Designing a nanobody against a Tsi6 domain-containing protein

The target is a Tsi6 domain-containing protein from Agarivorans, possibly a single domain of it.

Target sequence: MNYSKLSASSGLALVEFSKKNISSIEEAIYDSILAQLTFISDEAKQGRNPRTSLPKGKTFTYGVLASRNFASPEELKLKGLLDEVTSHLYPEDYQ

Starting nanobody, numbered sequentially rather than by an antibody scheme: DVQLQASGGGSVQAGGSLRLSCVASQNTGTFLLMGWYRQVPGSQRERVALIVEDEIIYAGSVEGRFTISRDNAKNSIYLQMNNLKPEDSAVYYCRAINRNVYWGQGTQVTVSS

The predicted pose of the binder on its target:
């Protein structure tokens, strides 16, 4: 896992999502994605794998939340930032 | 569990200033996102000022007039609000995010013309 790339991509996503007005995305969905990005960024900055730092039985859901709820061009651009995070969080699924 | 305490609201005339404070109830380490939202009755909360990954983000309507700052040793953030306008009247909420999302209790800001 490349922690530097994971930290950079999750930090960028966190900033760009924070610029979004919450009125365009349901608040609960927005909050969940922000919390997950914050967790990933903090763990990556500490050199810890965010996947193993989750409590037992927990998983990341930001990808499903975005797939189910993002449709506009602006929202799909934000989803692209999450896809970049995923590529560094699950490098074994990307070549 | 973390609780956020917001304070510093009040009534001022247009052109006046206020300083809001928000203190976390426990030392929970570093929050990567902290900031201020505001809400007028009947509307959704709107972003005012955030500190995210050491980057500061302002709503366009407050940029140049409001200044957010953080004191990590005290787990506190502040909002200096200058040149207040009647449209800044709202309940102001602080927010913090680590592994969880936390909201503070609101503090009322009222700006009369």

All structures here, like every gain, loss or neutral effect, are computed estimates rather than measurements.

The first variant, E53->L in the binder's CDR2, gave a predicted gain. The glutamate had formed a hydrogen bond with target S41 and a salt bridge with target K45. Leucine gave up both and lay against target G11 and L14 instead. Glycine has no side chain and leaves room on a helix surface, so covering this nonpolar spot was probably worth more than the polar contacts, for which water competes. This variant became the parent sequence.

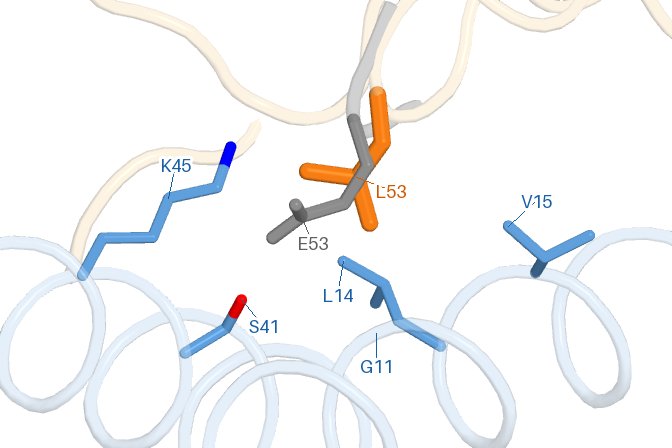
E53->L near target G11, L14, S41 and K45, with the old side chain gray, the new one orange and target residues blue. In every panel, a dashed line is a polar contact in that particular model; the text follows the consensus of the predictions, so the two can differ.

L32->S/I97->K, in CDR1 and CDR3, was predicted to bind far more weakly. In the parent sequence, binder L32 rested on target T38, and binder I97 on target L34 and T38. The variant could not be placed reliably on the target. Shrinking one hydrophobic side chain and putting a charge on the other plausibly spoiled this patch, though their separate effects are unknown.

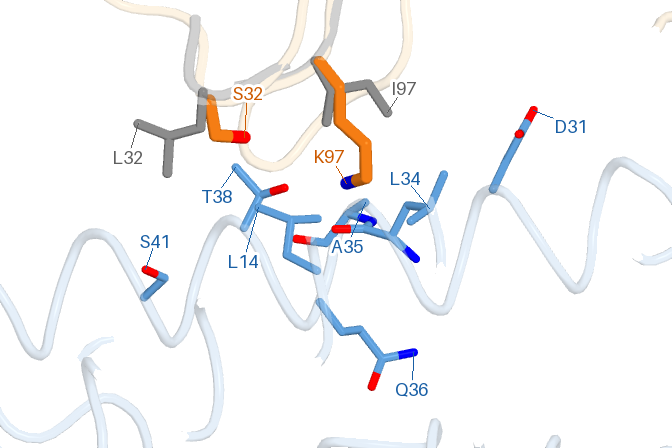
L32->S/I97->K overlaid on the parent pose, near target L34, A35 and T38.

With L50->Y/N98->T, the design came out behind in the prediction. Binder L50 in CDR2 had touched target S18, while binder N98 in CDR3 only grazed target A35, T38 and F39. No dependable binding mode emerged. The tyrosine may have been too bulky beside S18, but the threonine could equally have disturbed CDR3.

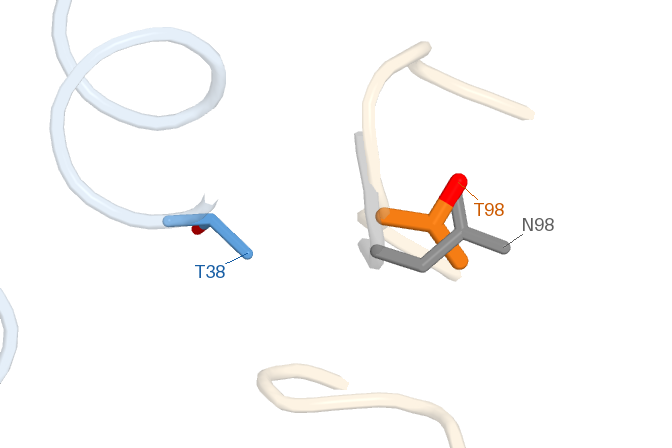
The N98->T replacement beside target T38.

A large predicted loss followed V52->M in CDR2. The valine had sat against target L14 and V15, and with methionine the position of the nanobody became uncertain. Both residues are hydrophobic, but methionine is longer and more flexible, which suggests that shape matters here as well as nonpolar character.

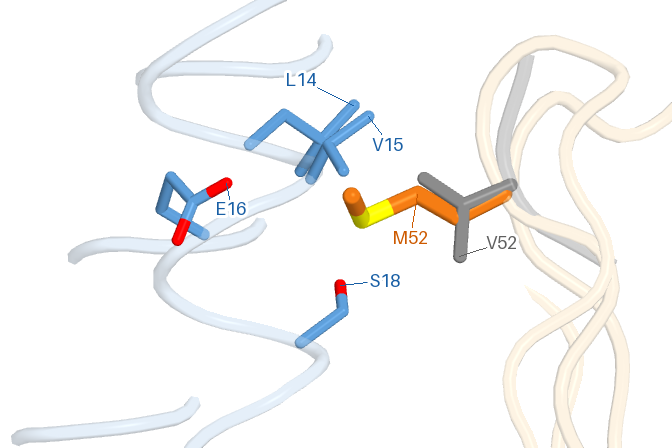
V52->M overlaid on the parent pose, near target L14, V15 and S18.

L50->F/E55->P, both in CDR2, was computed to be strongly unfavorable. Binder L50 had contacted target S18, and binder E55 had brushed target V15; the variant had no convincing docked arrangement. This was another loss involving an aromatic ring at position 50, again with a companion replacement. Proline restricts the backbone and could have distorted the loop by itself.

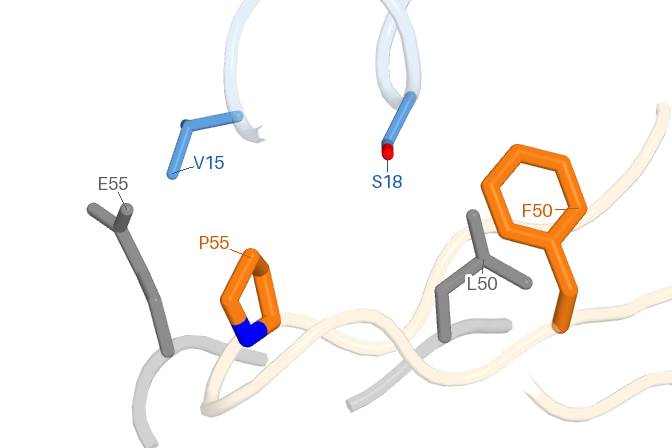
L50->F/E55->P beside target V15 and S18.

R95->Q in CDR3 was predicted to be severely damaging. The arginine had made a salt bridge with target D31, and with glutamine the complex could no longer be modelled with confidence. Glutamine can form hydrogen bonds but is shorter and uncharged, so the likely cost was the missing charge pair.

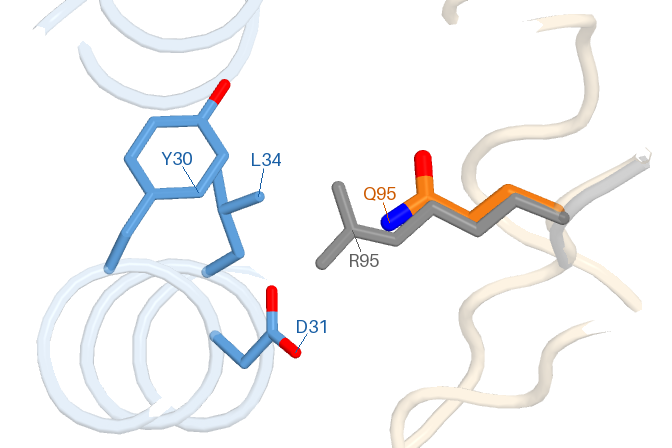
R95->Q overlaid on the parent pose, near target D31 and L34.

The CDR1 pair G29->P/L33->Y came out ahead in the prediction. Position 29 had no lasting contact with the target as either residue. Binder L33 had only skimmed target S18, whereas the tyrosine settled against target L34. Elsewhere, binder E55 gained contact with target V15 and binder I97 with target A35, while binder Q44 lost a hydrogen bond to the backbone of target S23. The ring may have filled spare space and the proline may have stiffened the loop, but neither can be credited alone. Both joined L53 in the parent sequence.

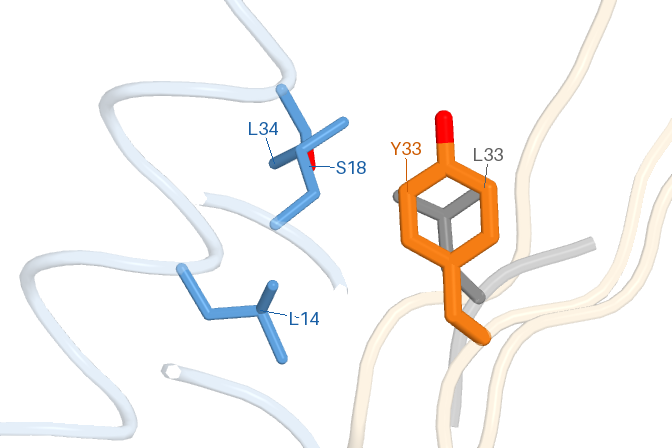
The L33->Y replacement among target L14, S18 and L34.

T30->S, also in CDR1, was predicted to be tolerated, with essentially no change. The threonine had no persistent contact, and the serine only just reached target D42. Exchanging small hydroxyl-bearing residues at the edge of the interface apparently mattered little, and the parent sequence kept T30.

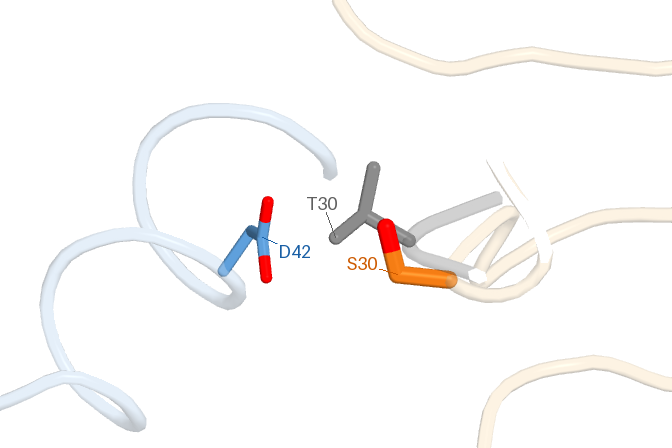
T30->S beside target D42.

For I57->S in CDR2, the result was a predicted loss. Isoleucine had leaned on target S18 and K19, and serine kept no regular contact. Binder framework residue R47 also lost its hydrogen bond to the backbone of S18. New contacts, from binder Y33 to target S18 and binder Y37 to target I22, did not make up the difference. Lysine has a long hydrocarbon stem, which may explain why a hydrophobic side chain suited this polar-looking site.

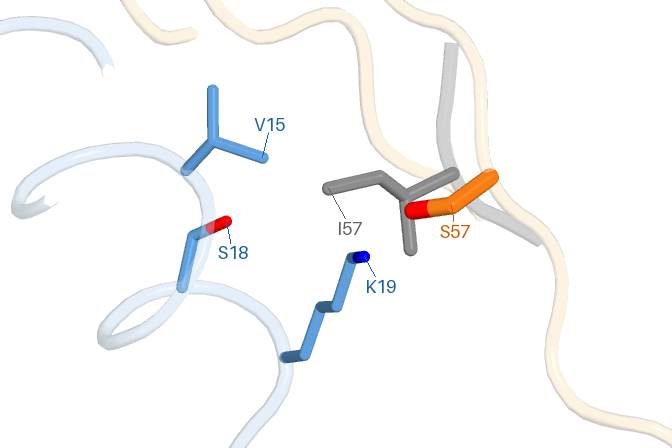
I57->S near target V15, S18 and K19.

V52->S/N98->Y fell far behind the parent sequence in the prediction. Binder V52 had covered target L14 and V15, and binder N98 had lightly touched target A35, T38 and F39. The variant found no well-defined placement. A small polar serine is a poor match for those aliphatic neighbors, although the bulky tyrosine in CDR3 may have contributed too.

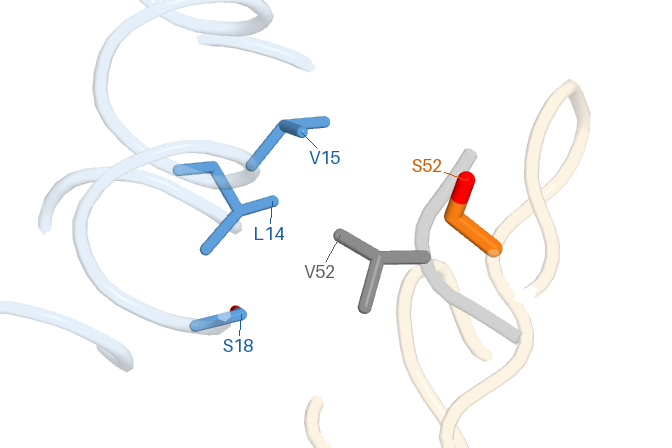
The V52->S replacement overlaid on the parent pose, near target L14, V15 and S18.

R95->K was predicted to bind more tightly. Lysine kept the salt bridge with target D31 that arginine had made, so the contacts do not explain the gain. Set beside the glutamine result, it does suggest that positive charge is the important feature here. K95 was carried into the parent sequence.

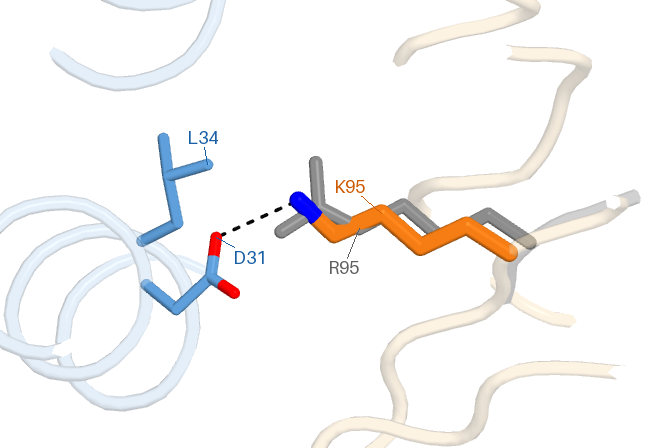
R95->K beside target D31 and L34.

L53->Y was computed to be unfavorable. Tyrosine preserved the leucine's contacts with target G11 and L14 and added a hydrogen bond to target S41, so the contacts alone do not account for the loss. The original glutamate had also bonded to S41 and also trailed leucine. That bond therefore seems less valuable than a compact aliphatic fit.

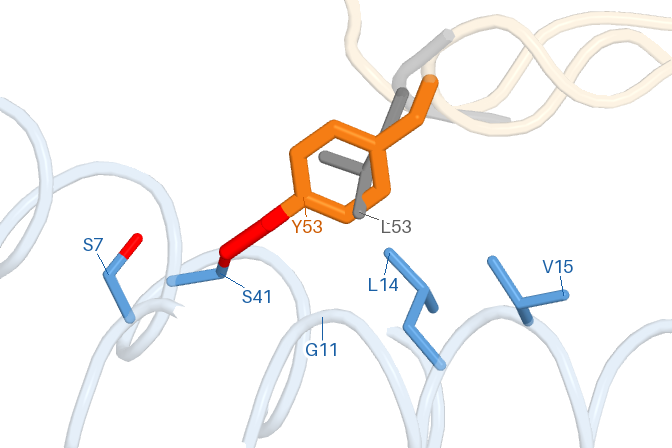
L53->Y near target G11, L14 and S41.

K95->Y brought a large predicted loss. The lysine had paired with target D31, and with tyrosine the binding mode became unreliable. Like glutamine, tyrosine can donate a hydrogen bond but carries no positive charge, which strengthens the inference that D31 needs a cationic partner.

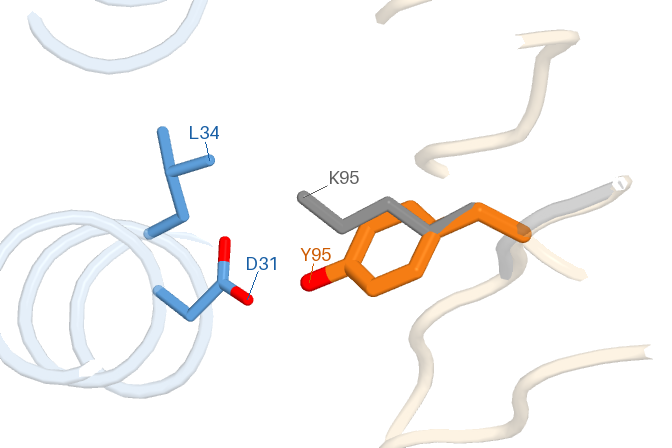
K95->Y overlaid on the parent pose, near target D31 and L34.

The variant Y33->S was predicted to bind much more weakly. The tyrosine had lain against target L34, while serine made no sustained contact. Serine keeps a hydroxyl but lacks the ring, so reach and nonpolar surface probably explain the difference. This supports a role for Y33 in the earlier gain without revealing what P29 contributed.

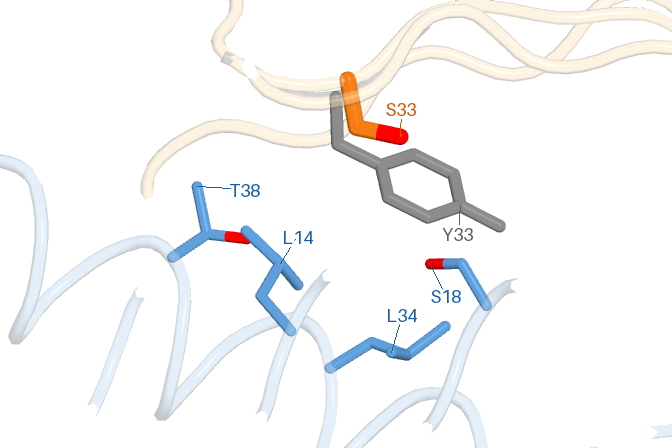
Y33->S among target L14, S18, L34 and T38.

V52->P came out behind in the prediction. Whereas valine touched target L14 and V15, proline touched V15 and S18. Other binder residues picked up contacts, Y33 with target L14, Q44 with target S23 and L50 with target S18. The nanobody seems to have settled a little differently, perhaps because proline altered the CDR2 backbone, and the added contacts did not amount to a better fit.

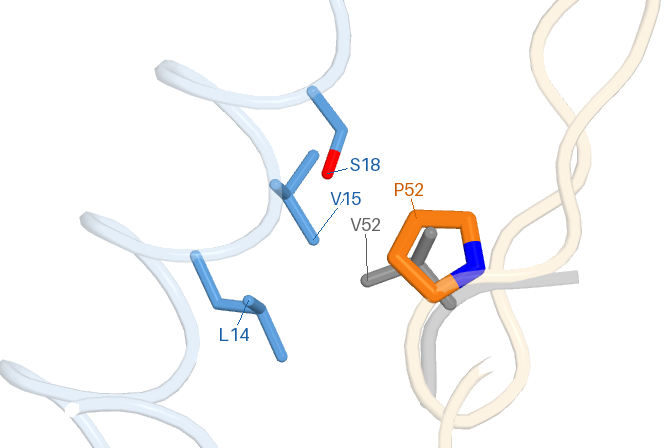
V52->P near target L14, V15 and S18.

V52->I was predicted to be highly damaging. Isoleucine touched target L14 and V15 just as valine had, but binder framework residue R45 lost its salt bridge with target E27. The local contacts do not explain so large an effect. Possibly the extra carbon crowded a snug site and shifted the nanobody, which would also fit the result with the longer methionine.

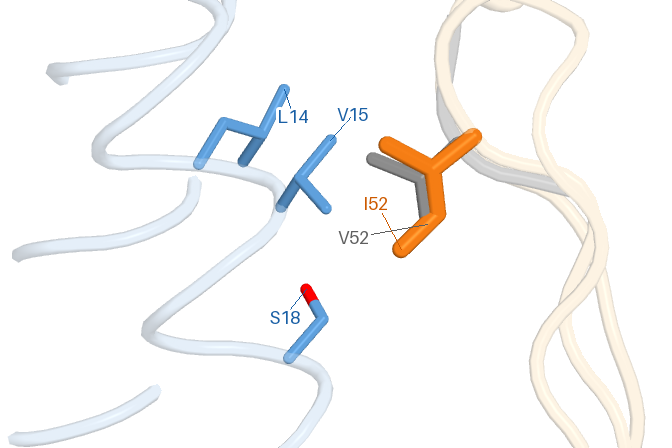
V52->I near target L14, V15 and S18.

The best design overall carried G29->P/L33->Y/E53->L/R95->K. It came out far ahead of the starting nanobody in the prediction, although its modelled interface was only moderately confident.

Final sequence: DVQLQASGGGSVQAGGSLRLSCVASQNTPTFLYMGWYRQVPGSQRERVALIVLDEIIYAGSVEGRFTISRDNAKNSIYLQMNNLKPEDSAVYYCKAINRNVYWGQGTQVTVSS

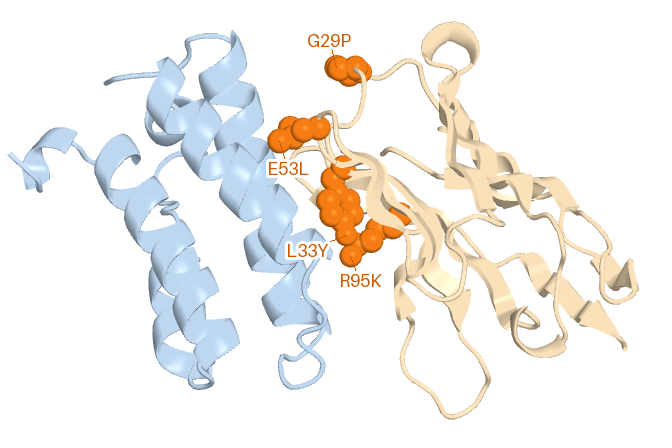
The final complex, with the target pale blue, the binder pale orange and side chains that differ from the start shown as orange spheres.

The predictions favor a binder that covers this target's helical face with closely fitted hydrophobic side chains and answers target D31 with a positive charge. At binder position 95 they favor lysine over arginine, and either over neutral glutamine or tyrosine. Around target G11, L14 and V15, they favor leucine at binder position 53 and valine at 52, where methionine, isoleucine and proline all lost ground. They also favor a large side chain such as tyrosine at 33, reaching target L34, and a hydrophobic one such as isoleucine at 57, against target S18 and K19.

Binder L32 and I97, near target T38, look worth keeping, though they were only replaced together. The final model also used binder R45 against target E27, R47 against the backbone of target S18 and K19, and R99 against target F39, none of them tested directly. Position 30 accepted serine as readily as threonine. The predictions argue against shrinking 33 or 57 to serine, enlarging 52, neutralizing 95, or giving up leucine at 53 for a hydrogen bond to target S41. Aromatic residues at 50 and replacements at 98 deserve caution, although those losses all came in pairs.